Substitutions in a nanobody designed against a VapC family toxin

The target is a VapC family toxin from a type II toxin-antitoxin system of Thermoproteota, possibly a single domain of it: MFTVVEYPPSLKYVPEVIYPTKRDYALAIKWQVMLRKRGSPLPAVDLLIAAIAFNRGMELVTLDKHFEAVKQVEPQLRIVNRV

The starting binder is this nanobody: QVQLVESGGGLVQAGGSLRLSCAVSGRISSNYAVGWFRQAPGKEREFVATINWSGDYTLYADSVKGRFTISRDTAKNMVFLQMNSLKIEDTALYYCAVIRLGIYGGRVFLYPPDYWGQGTQVTVSS

The predicted pose of the binder on its target:
Amino acid sequence: MFTVVEYPPSLKYVPEVIYPTKRDYALAIKWQVMLRKRGSPLPAVDLLIAAIAFNRGMELVTLDKHFEAVKQVEPQLRIVNRV
Amino acid sequence: QVQLVESGGGLVQAGGSLRLSCAVSGRISSNYAVGWFRQAPGKEREFVATINWSGDYTLYADSVKGRFTISRDTAKNMVFLQMNSLKIEDTALYYCAVIRLGIYGGRVFLYPPDYWGQGTQVTVSS
């Protein structure tokens, strides 16, 4: 339950949780290989969340700045940062 | 610059079916989805279903899962809502809308729609 999650009041919460597909895992692995070469690897779970967002045409909503490294290898990833 | 025109509403008996259409004109980028919303008298507008730009991700409100199917025809720039097993509580003004989807902490959020159609009335009688 998201009793303390305060994200933009304009968002309507959908109760369904998205589960990763094989495509999401494959993309996350591809990105991690590229990021390691750039010296900026991310935790696997974070890359998987980003891959899900990218593959589904969703905006990745996060306060974690480390996701900006993913844009260097995937410029079309859309990130919304609430700061 | 984006216009949405709904059609296919009407009067139908409970248990029956209707197919709504949404003709989309103008350019929609790959970060947008098209969705259906509905508003019953005296109630707030509520989410019904959405389909992403590529057509490979769909999301439904719990109240319509298994009865409604959203689809798209890319060549005609149209989105459809097939409504089966209609119930009296499905009576509403149905809107097509351009929306963005977001993910936070592994959960999906809907942004407020960027563009709305004018709506098409669906009335389900007993």
């Amino acid at each position: 339950m998201f009793t303390v999650v305060e994200y933009p009041p304009s968002l309507k919460y959908v109760p369904e949780v998205i589960y990763p597909t094989k495509r999401d895992y494959a993309l996350a692995i591809k990105w991690q290989v590229m990021l390691r070469k750039r010296g900026s690897p991310l935790p696997a779970v974070d890359l998987l969340i980003a891959a899900i967002a990218f593959n589904r045409g969703m905006e990745l909503v996060t306060l974690d700045k480390h996701f900006e490294a993913v844009k260097q290898v995937e410029p079309q990833l859309r990130i919304v940062n609430r700061v | 610059q984006v216009q949405l025109v709904e059609s296919g509403g009407g009067l139908v008996q409970a248990g029956g079916s209707l197919r709504l259409s949404c003709a989309v004109s103008g350019r929609i980028s790959s970060n947008y989805a098209v969705g259906w919303f509905r508003q019953a008298p005296g109630k707030e507008r509520e989410f019904v279903a959405t389909i992403n730009w590529s057509g490979d991700y769909t999301l439904y409100a719990d109240s319509v899962k298994g009865r409604f199917t959203i689809s798209r025809d890319t060549a005609k720039n149209m989105v459809f809502l097939q409504m089966n097993s209609l119930k009296i509580e499905d009576t509403a003004l149905y809107y097509c809308a351009v929306i963005r989807l977001g993910i936070y902490g592994g959960r999906v959020f809907l942004y407020p729609p960027d563009y709305w159609g004018q709506g098409t009335q669906v009335t389900v009688s007993s």

The site centres on a target strand running from Glu59 to Val61, with nonpolar residues such as Ile18, Ile52, Ala53 and Met58 nearby, and takes in a target loop around Tyr13 and Val14. The nanobody's third binding loop, CDR3, makes backbone hydrogen bonds to both strand and loop, while CDR2 meets target Arg23 and Arg56. Numbering is sequential along each chain and follows no antibody scheme.

All structures and binding changes here come from computational prediction, and none is measured. Each variant is compared with the baseline, the best design up to that point.

What happens when G102H puts a histidine into CDR3? The substitution is predicted to weaken binding greatly. Binder Gly102 only grazes target Met58 and Glu59, and with histidine there the nanobody cannot be placed reliably. Its neighbours on both sides bond to the target's backbone, so a ring may not fit between them.

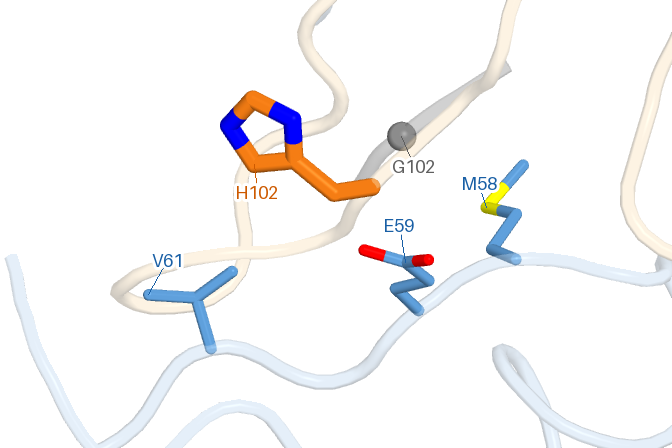
G102H beside target Met58, Glu59 and Val61, with the old residue in gray, the new one in orange and the target's residues in blue. Throughout, dashed lines are the polar contacts of just the one model drawn; only those that persist from model to model count as bonds in the text.

How does N52K in CDR2 fare? The modelled interface deteriorates sharply. Binder Asn52 makes a hydrogen bond to the backbone of target Arg56, whereas the lysine variant yields no trustworthy arrangement. Lysine may be too long to reproduce that bond, and it would bring a positive charge near the arginine.

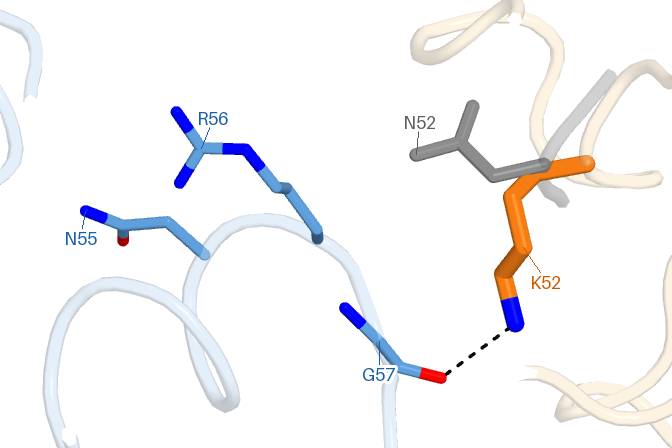
N52K with target Asn55, Arg56 and Gly57.

What do L101F, V108F and Y111L do together? Their predicted effect is strongly negative. In the baseline, binder Leu101 and Val108 rest against target Met58, and binder Tyr111 hydrogen-bonds to target Glu59. The variant's position is too uncertain to read contacts from. Crowding by the new rings and loss of the tyrosine hydroxyl are both plausible causes.

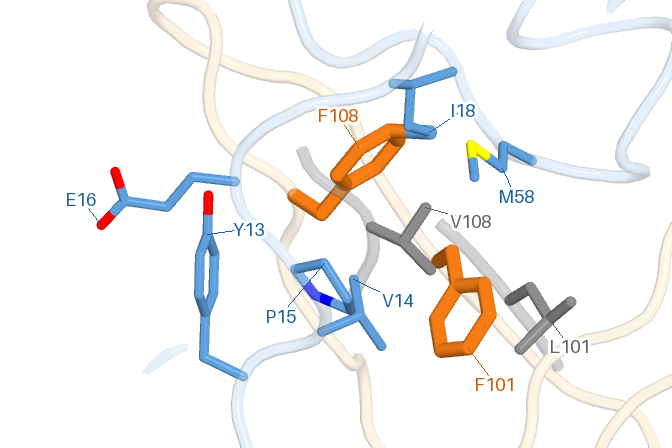
V108F and L101F near target Val14, Glu16, Ile18 and Met58.

What does adding a methyl group through G102A do? It is expected to enhance affinity. Binder Ala102 keeps glycine's light contact with target Met58 and Glu59 and extends it to Leu11 and Val61. Binder Tyr104 also gains contact with target Pro8, and binder Phe109 with target Lys12. A methyl seems to fill a space too small for histidine. This variant becomes the baseline.

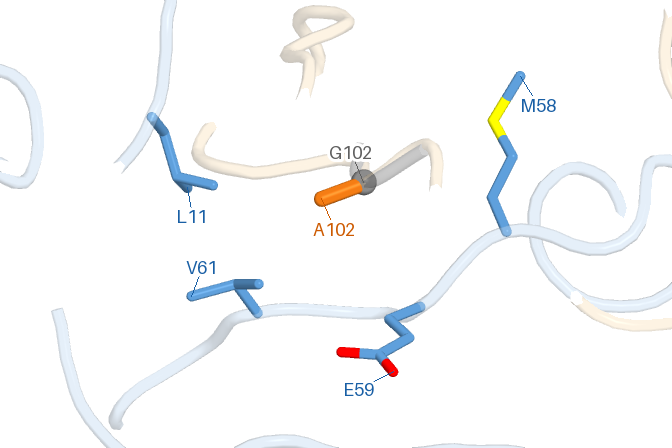
G102A among target Leu11, Met58, Glu59 and Val61.

How does a variant with S29P, A102G and V108I compare? It is expected to reduce affinity. Binder position 29 has no lasting target contact either way, and binder Ile108 adds contact with target Met58. Binder Gly102, however, no longer reaches target Leu11 or Val61, and contacts with target Lys12 and Tyr13 are lost elsewhere. Removing the methyl is a likely cause, though this variant does not isolate it.

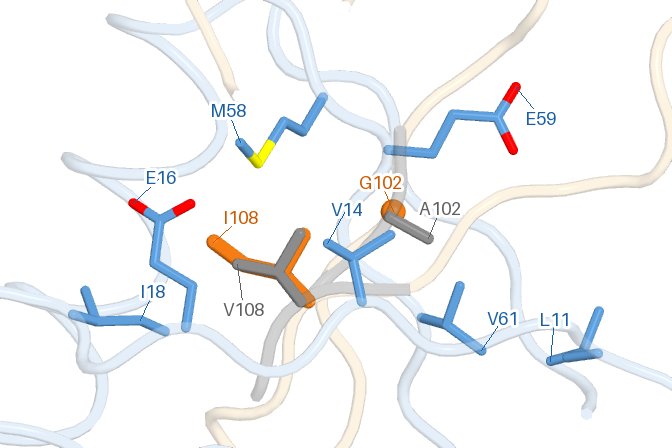
V108I and A102G with target Leu11, Val14, Ile18, Met58 and Val61.

What follows from F109L, which trades a ring for a branched chain? The modelled interface deteriorates. Binder Leu109 meets the same target residues as phenylalanine, namely Tyr7, Leu11, Lys12 and Tyr13, so the contacts do not explain the result. Perhaps a broad aromatic face covers this loop more fully.

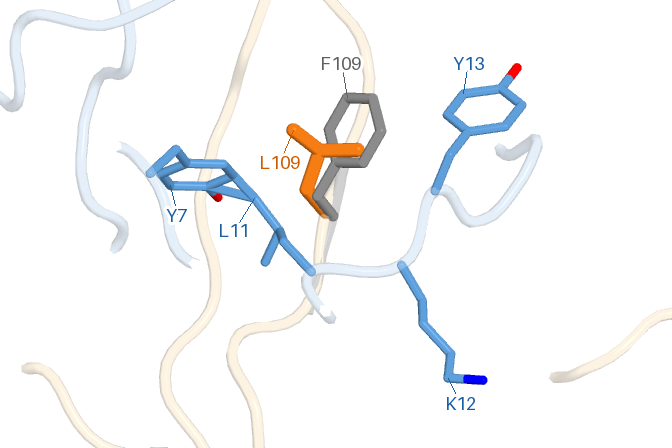
F109L against target Tyr7, Leu11, Lys12 and Tyr13.

What comes of removing a charge with R107Q? Predicted binding stays about the same. Binder Arg107 lies against target Tyr13 and hydrogen-bonds to it, while glutamine keeps only the packing. Neither the bond nor the charge appears to add much, and the baseline retains arginine.

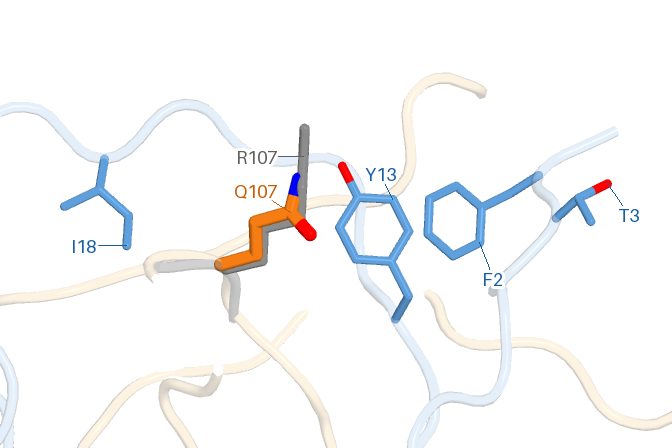
R107Q with target Phe2, Thr3, Tyr13 and Ile18.

How do I99L, L101Q and I103L fare in combination? They are predicted to strengthen binding. Binder position 99 makes no steady contact before or after, and binder Gln101 preserves both the packing against target Met58 and the backbone bond to Glu59. Binder Leu103 keeps its backbone bonds and adds target Ile49 to its contacts with Ile52, Ala53 and Met58. Fuller coverage of this nonpolar patch may be the reason, but no single substitution can be credited. All three enter the baseline.

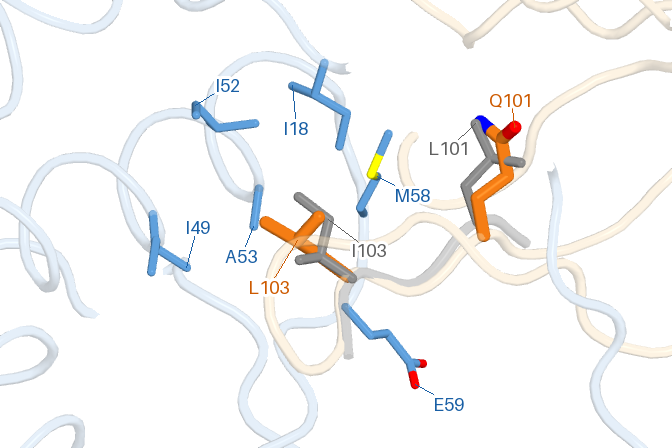
I103L and L101Q beside target Ile49, Ile52, Ala53, Met58 and Glu59.

What does A102H do in this new background? The predicted effect is strongly negative. Binder His102 presses on target Glu59 and Val61, which alanine only brushes, and the nanobody shifts. Binder Val108 loses its backbone bond to target Val14, while binder Tyr104 and Arg107 part from target Tyr7 and Tyr13. As with G102H, the ring appears too bulky for the space.

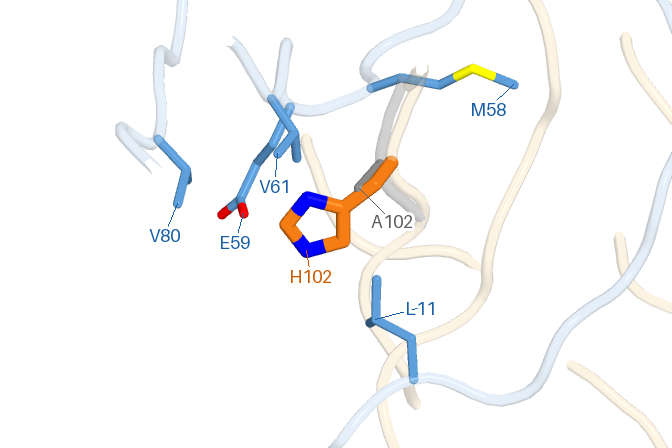
A102H among target Leu11, Met58, Glu59, Val61 and Val80.

What is the result of lengthening a side chain with V108L? Expected affinity is essentially unchanged. Binder Leu108 keeps the backbone bond to target Val14 and the contacts with Ile18 and Met58, and it also reaches Glu16. The added contact brings no evident benefit, so valine stays.

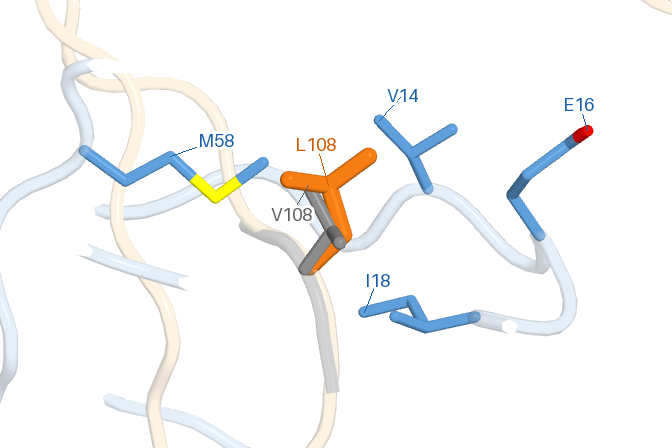
V108L with target Val14, Glu16, Ile18 and Met58.

How does the design respond to N31P in CDR1? The modelled interface is about as good as before. Binder Asn31 rests on target Arg78, and proline touches both that residue and target Gly57. This contact does not seem to need an amide. The substitution is not carried forward.

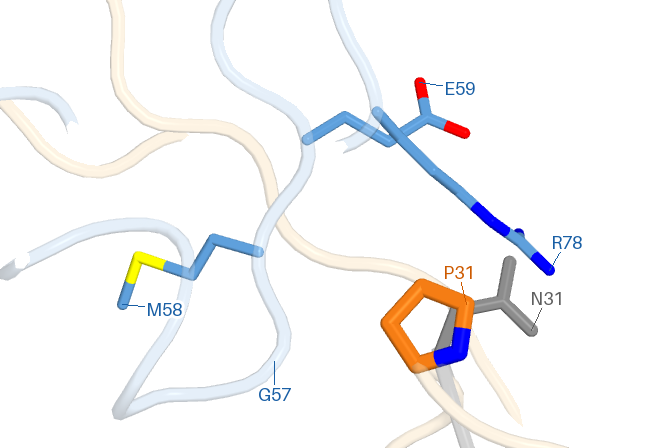
N31P near target Gly57, Met58, Glu59 and Arg78.

What happens when Y104F removes a hydroxyl? The predicted effect is neutral. Binder Tyr104 hydrogen-bonds to the backbone of target Glu6 and lies against Tyr7 and Val61. Phenylalanine gives up the bond and sits against target Pro8 and Val61, which suggests that the ring matters more than the hydroxyl. The baseline keeps tyrosine.

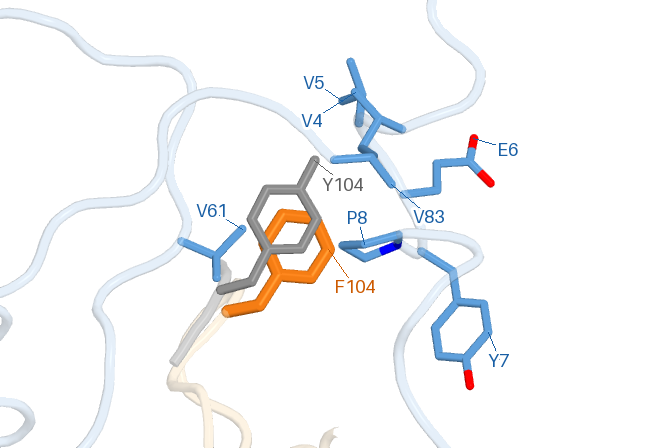
Y104F with target Glu6, Tyr7, Pro8 and Val61.

What do V108T, L110P and Y111R do as a group? They are expected to reduce affinity greatly. The nanobody moves, and the backbone bond from binder position 108 switches from target Val14 to Glu16. Binder Leu110's backbone bond with target Lys12 disappears, with proline bonding to target Tyr7 instead. Binder Arg111 forms a salt bridge with target Glu59 but lacks tyrosine's contact with target Leu11. Proline has no backbone NH and may disrupt the pairing with this loop, although the other substitutions could contribute.

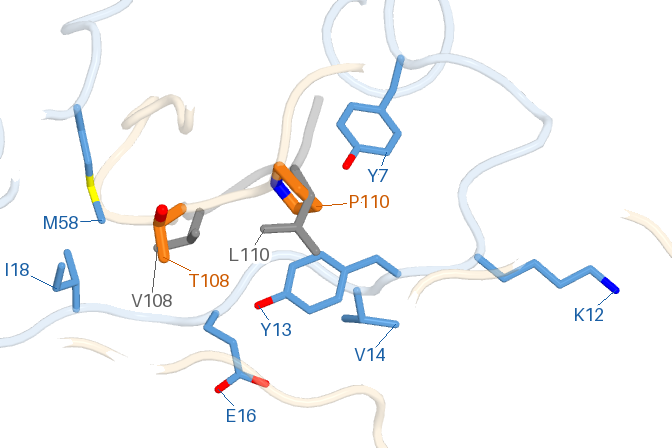
V108T and L110P beside target Tyr7, Lys12, Tyr13, Val14 and Glu16.

How does V108I perform on its own? The modelled interface improves. Binder Ile108 retains valine's backbone bond and its contacts with target Ile18 and Met58, and adds packing against Val14 and Glu16, though binder Tyr57 leaves target Met58. Since leucine makes little difference here, shape probably counts: isoleucine adds a carbon while keeping valine's branch next to the backbone. V108I joins the baseline, and its earlier showing alongside S29P and A102G illustrates how a combination can conceal a useful substitution.

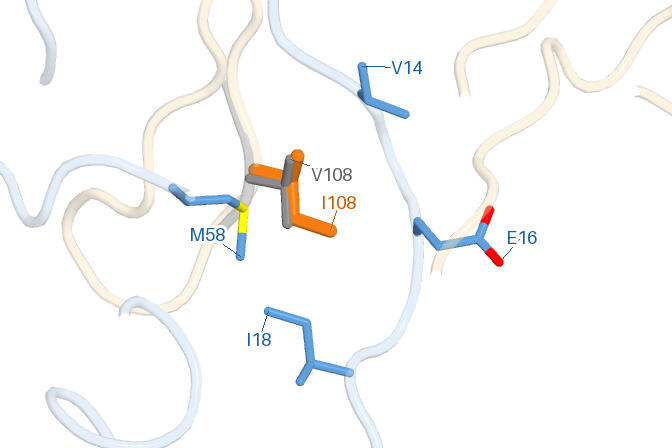
V108I against target Val14, Glu16, Ile18 and Met58.

What comes of combining L103W, Y104R and I108T? The variant is predicted to weaken binding substantially. Binder Trp103 keeps leucine's contacts, reaches target Ile18 and hydrogen-bonds to the backbone of target Ile49. But binder Arg104 loses target Glu6, Tyr7 and Pro8, and binder Thr108 packs only against target Met58. These losses may outweigh anything tryptophan adds, and its own effect remains unknown.

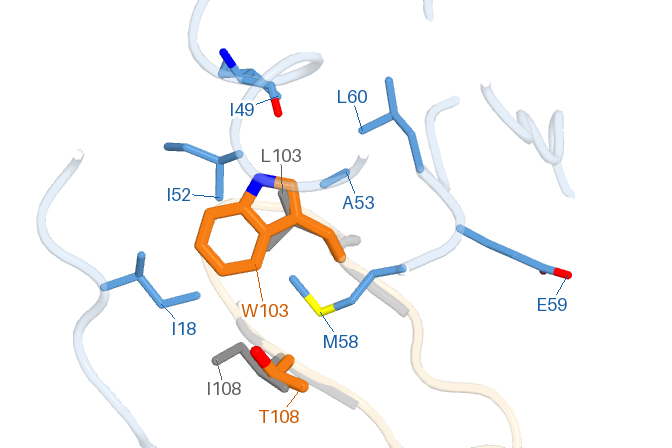
L103W and I108T with target Ile18, Ile49, Ile52, Ala53 and Met58.

How does a variant carrying L59V, R100Y and F109Y compare? The modelled interface deteriorates severely. Binder Val59 still touches target Val14 and Glu16. Binder Tyr100 rests on target Arg78 in place of arginine's salt bridge to target Glu59, and binder Tyr109 loses contact with target Tyr7. The missing salt bridge is a reasonable suspect, but the three effects cannot be separated.

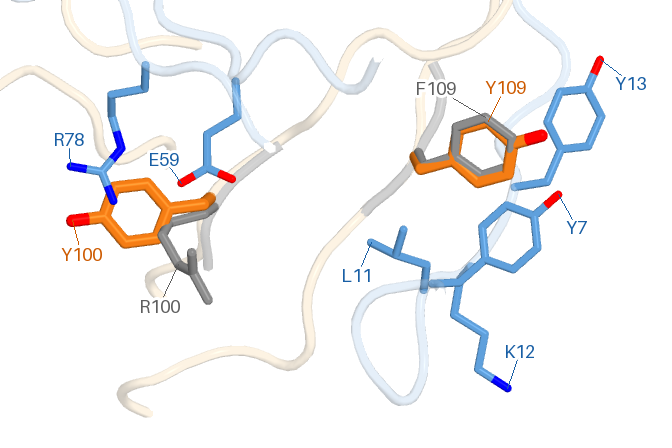
F109Y and R100Y near target Tyr7, Leu11, Tyr13, Glu59 and Arg78.

What happens when I108R introduces a positive charge? The predicted effect is negative. Binder Arg108 holds the backbone bond to target Val14 and the contact with Met58, but loses isoleucine's packing against Val14, Glu16 and Ile18. No salt bridge to target Glu16 appears. A compact nonpolar side chain seems better suited to this spot.

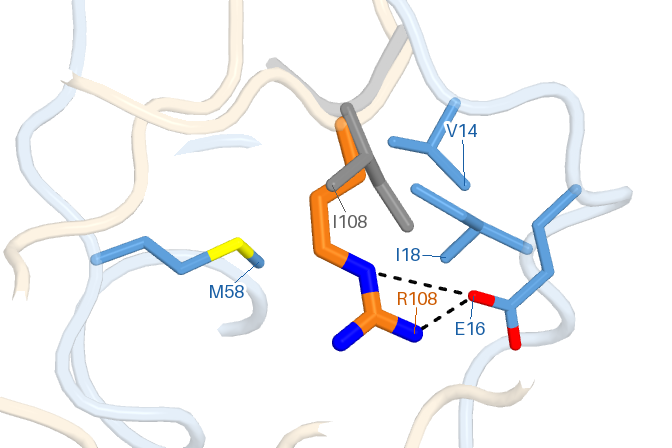
I108R with target Val14, Glu16, Ile18 and Met58.

What does G106L do to the interface? Predicted affinity hardly moves. Binder Gly106 skims target Ile18, and leucine extends that faint contact to Ile49 and Ile52. Binder Tyr57 regains target Met58, while binder Gln101 loses it and binder Leu103 loses target Ile49. The gains and losses may cancel, and glycine remains.

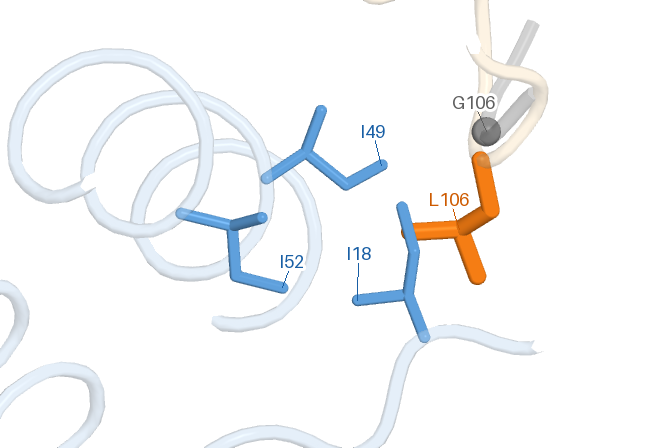
G106L beside target Ile18, Ile49 and Ile52.

How does Y57R in CDR2 fare? It is predicted to weaken binding. Both side chains at binder position 57 lie against target Arg56, but arginine sets one positive charge close to another. Repulsion is the likely cost, and a new contact between binder Tyr104 and target Val83 does not make up for it.

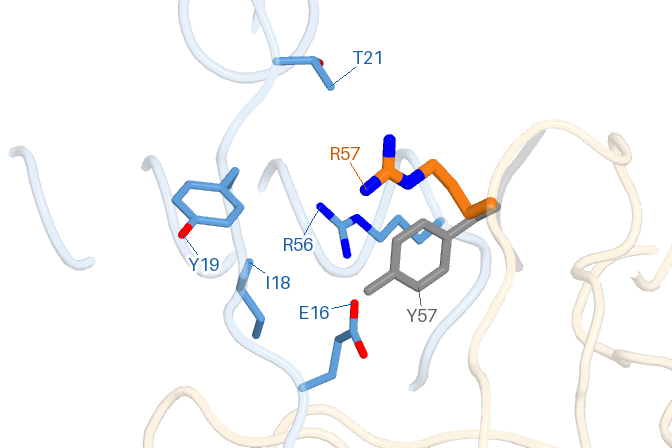
Y57R with target Glu16, Ile18, Tyr19, Thr21 and Arg56.

The best design overall carries I99L, L101Q, G102A, I103L and V108I. Its interface is modelled with confidence and is predicted to be far better than the starting one. Its sequence is: QVQLVESGGGLVQAGGSLRLSCAVSGRISSNYAVGWFRQAPGKEREFVATINWSGDYTLYADSVKGRFTISRDTAKNMVFLQMNSLKIEDTALYYCAVLRQALYGGRIFLYPPDYWGQGTQVTVSS

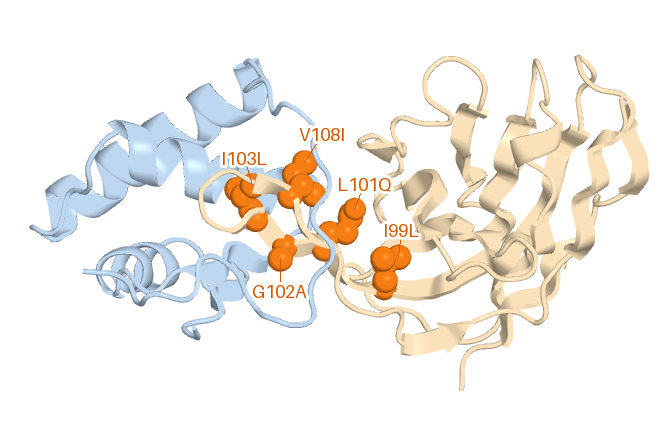
The whole final complex, with the target in pale blue, the binder in pale orange and the side chains that differ from the start as orange spheres.

What does this target want from a binder? The predictions favor a CDR3 held by backbone hydrogen bonds in two places, with binder positions 101 and 103 pairing with the target strand at Glu59 and Val61, and binder positions 108 and 110 with the target loop at Val14 and Lys12. Around these bonds they favor closely fitted nonpolar side chains on the binder: alanine at 102, isoleucine at 108 and phenylalanine over leucine at 109. Binder Leu103 covers the target's helical patch, though its support comes only from a combined variant, and either tyrosine or phenylalanine serves at binder position 104.

The favored design also keeps polar links from binder Asn52 to target Arg56 and from binder Arg100 and Tyr111 to target Glu59, although the latter two are changed only in combinations. Binder positions 31, 106 and 107 tolerate the substitutions tried. The predictions argue against histidine at binder position 102, lysine at 52 and arginine at 57 or 108, and against changes that pull CDR3 out of its backbone pairing with the target.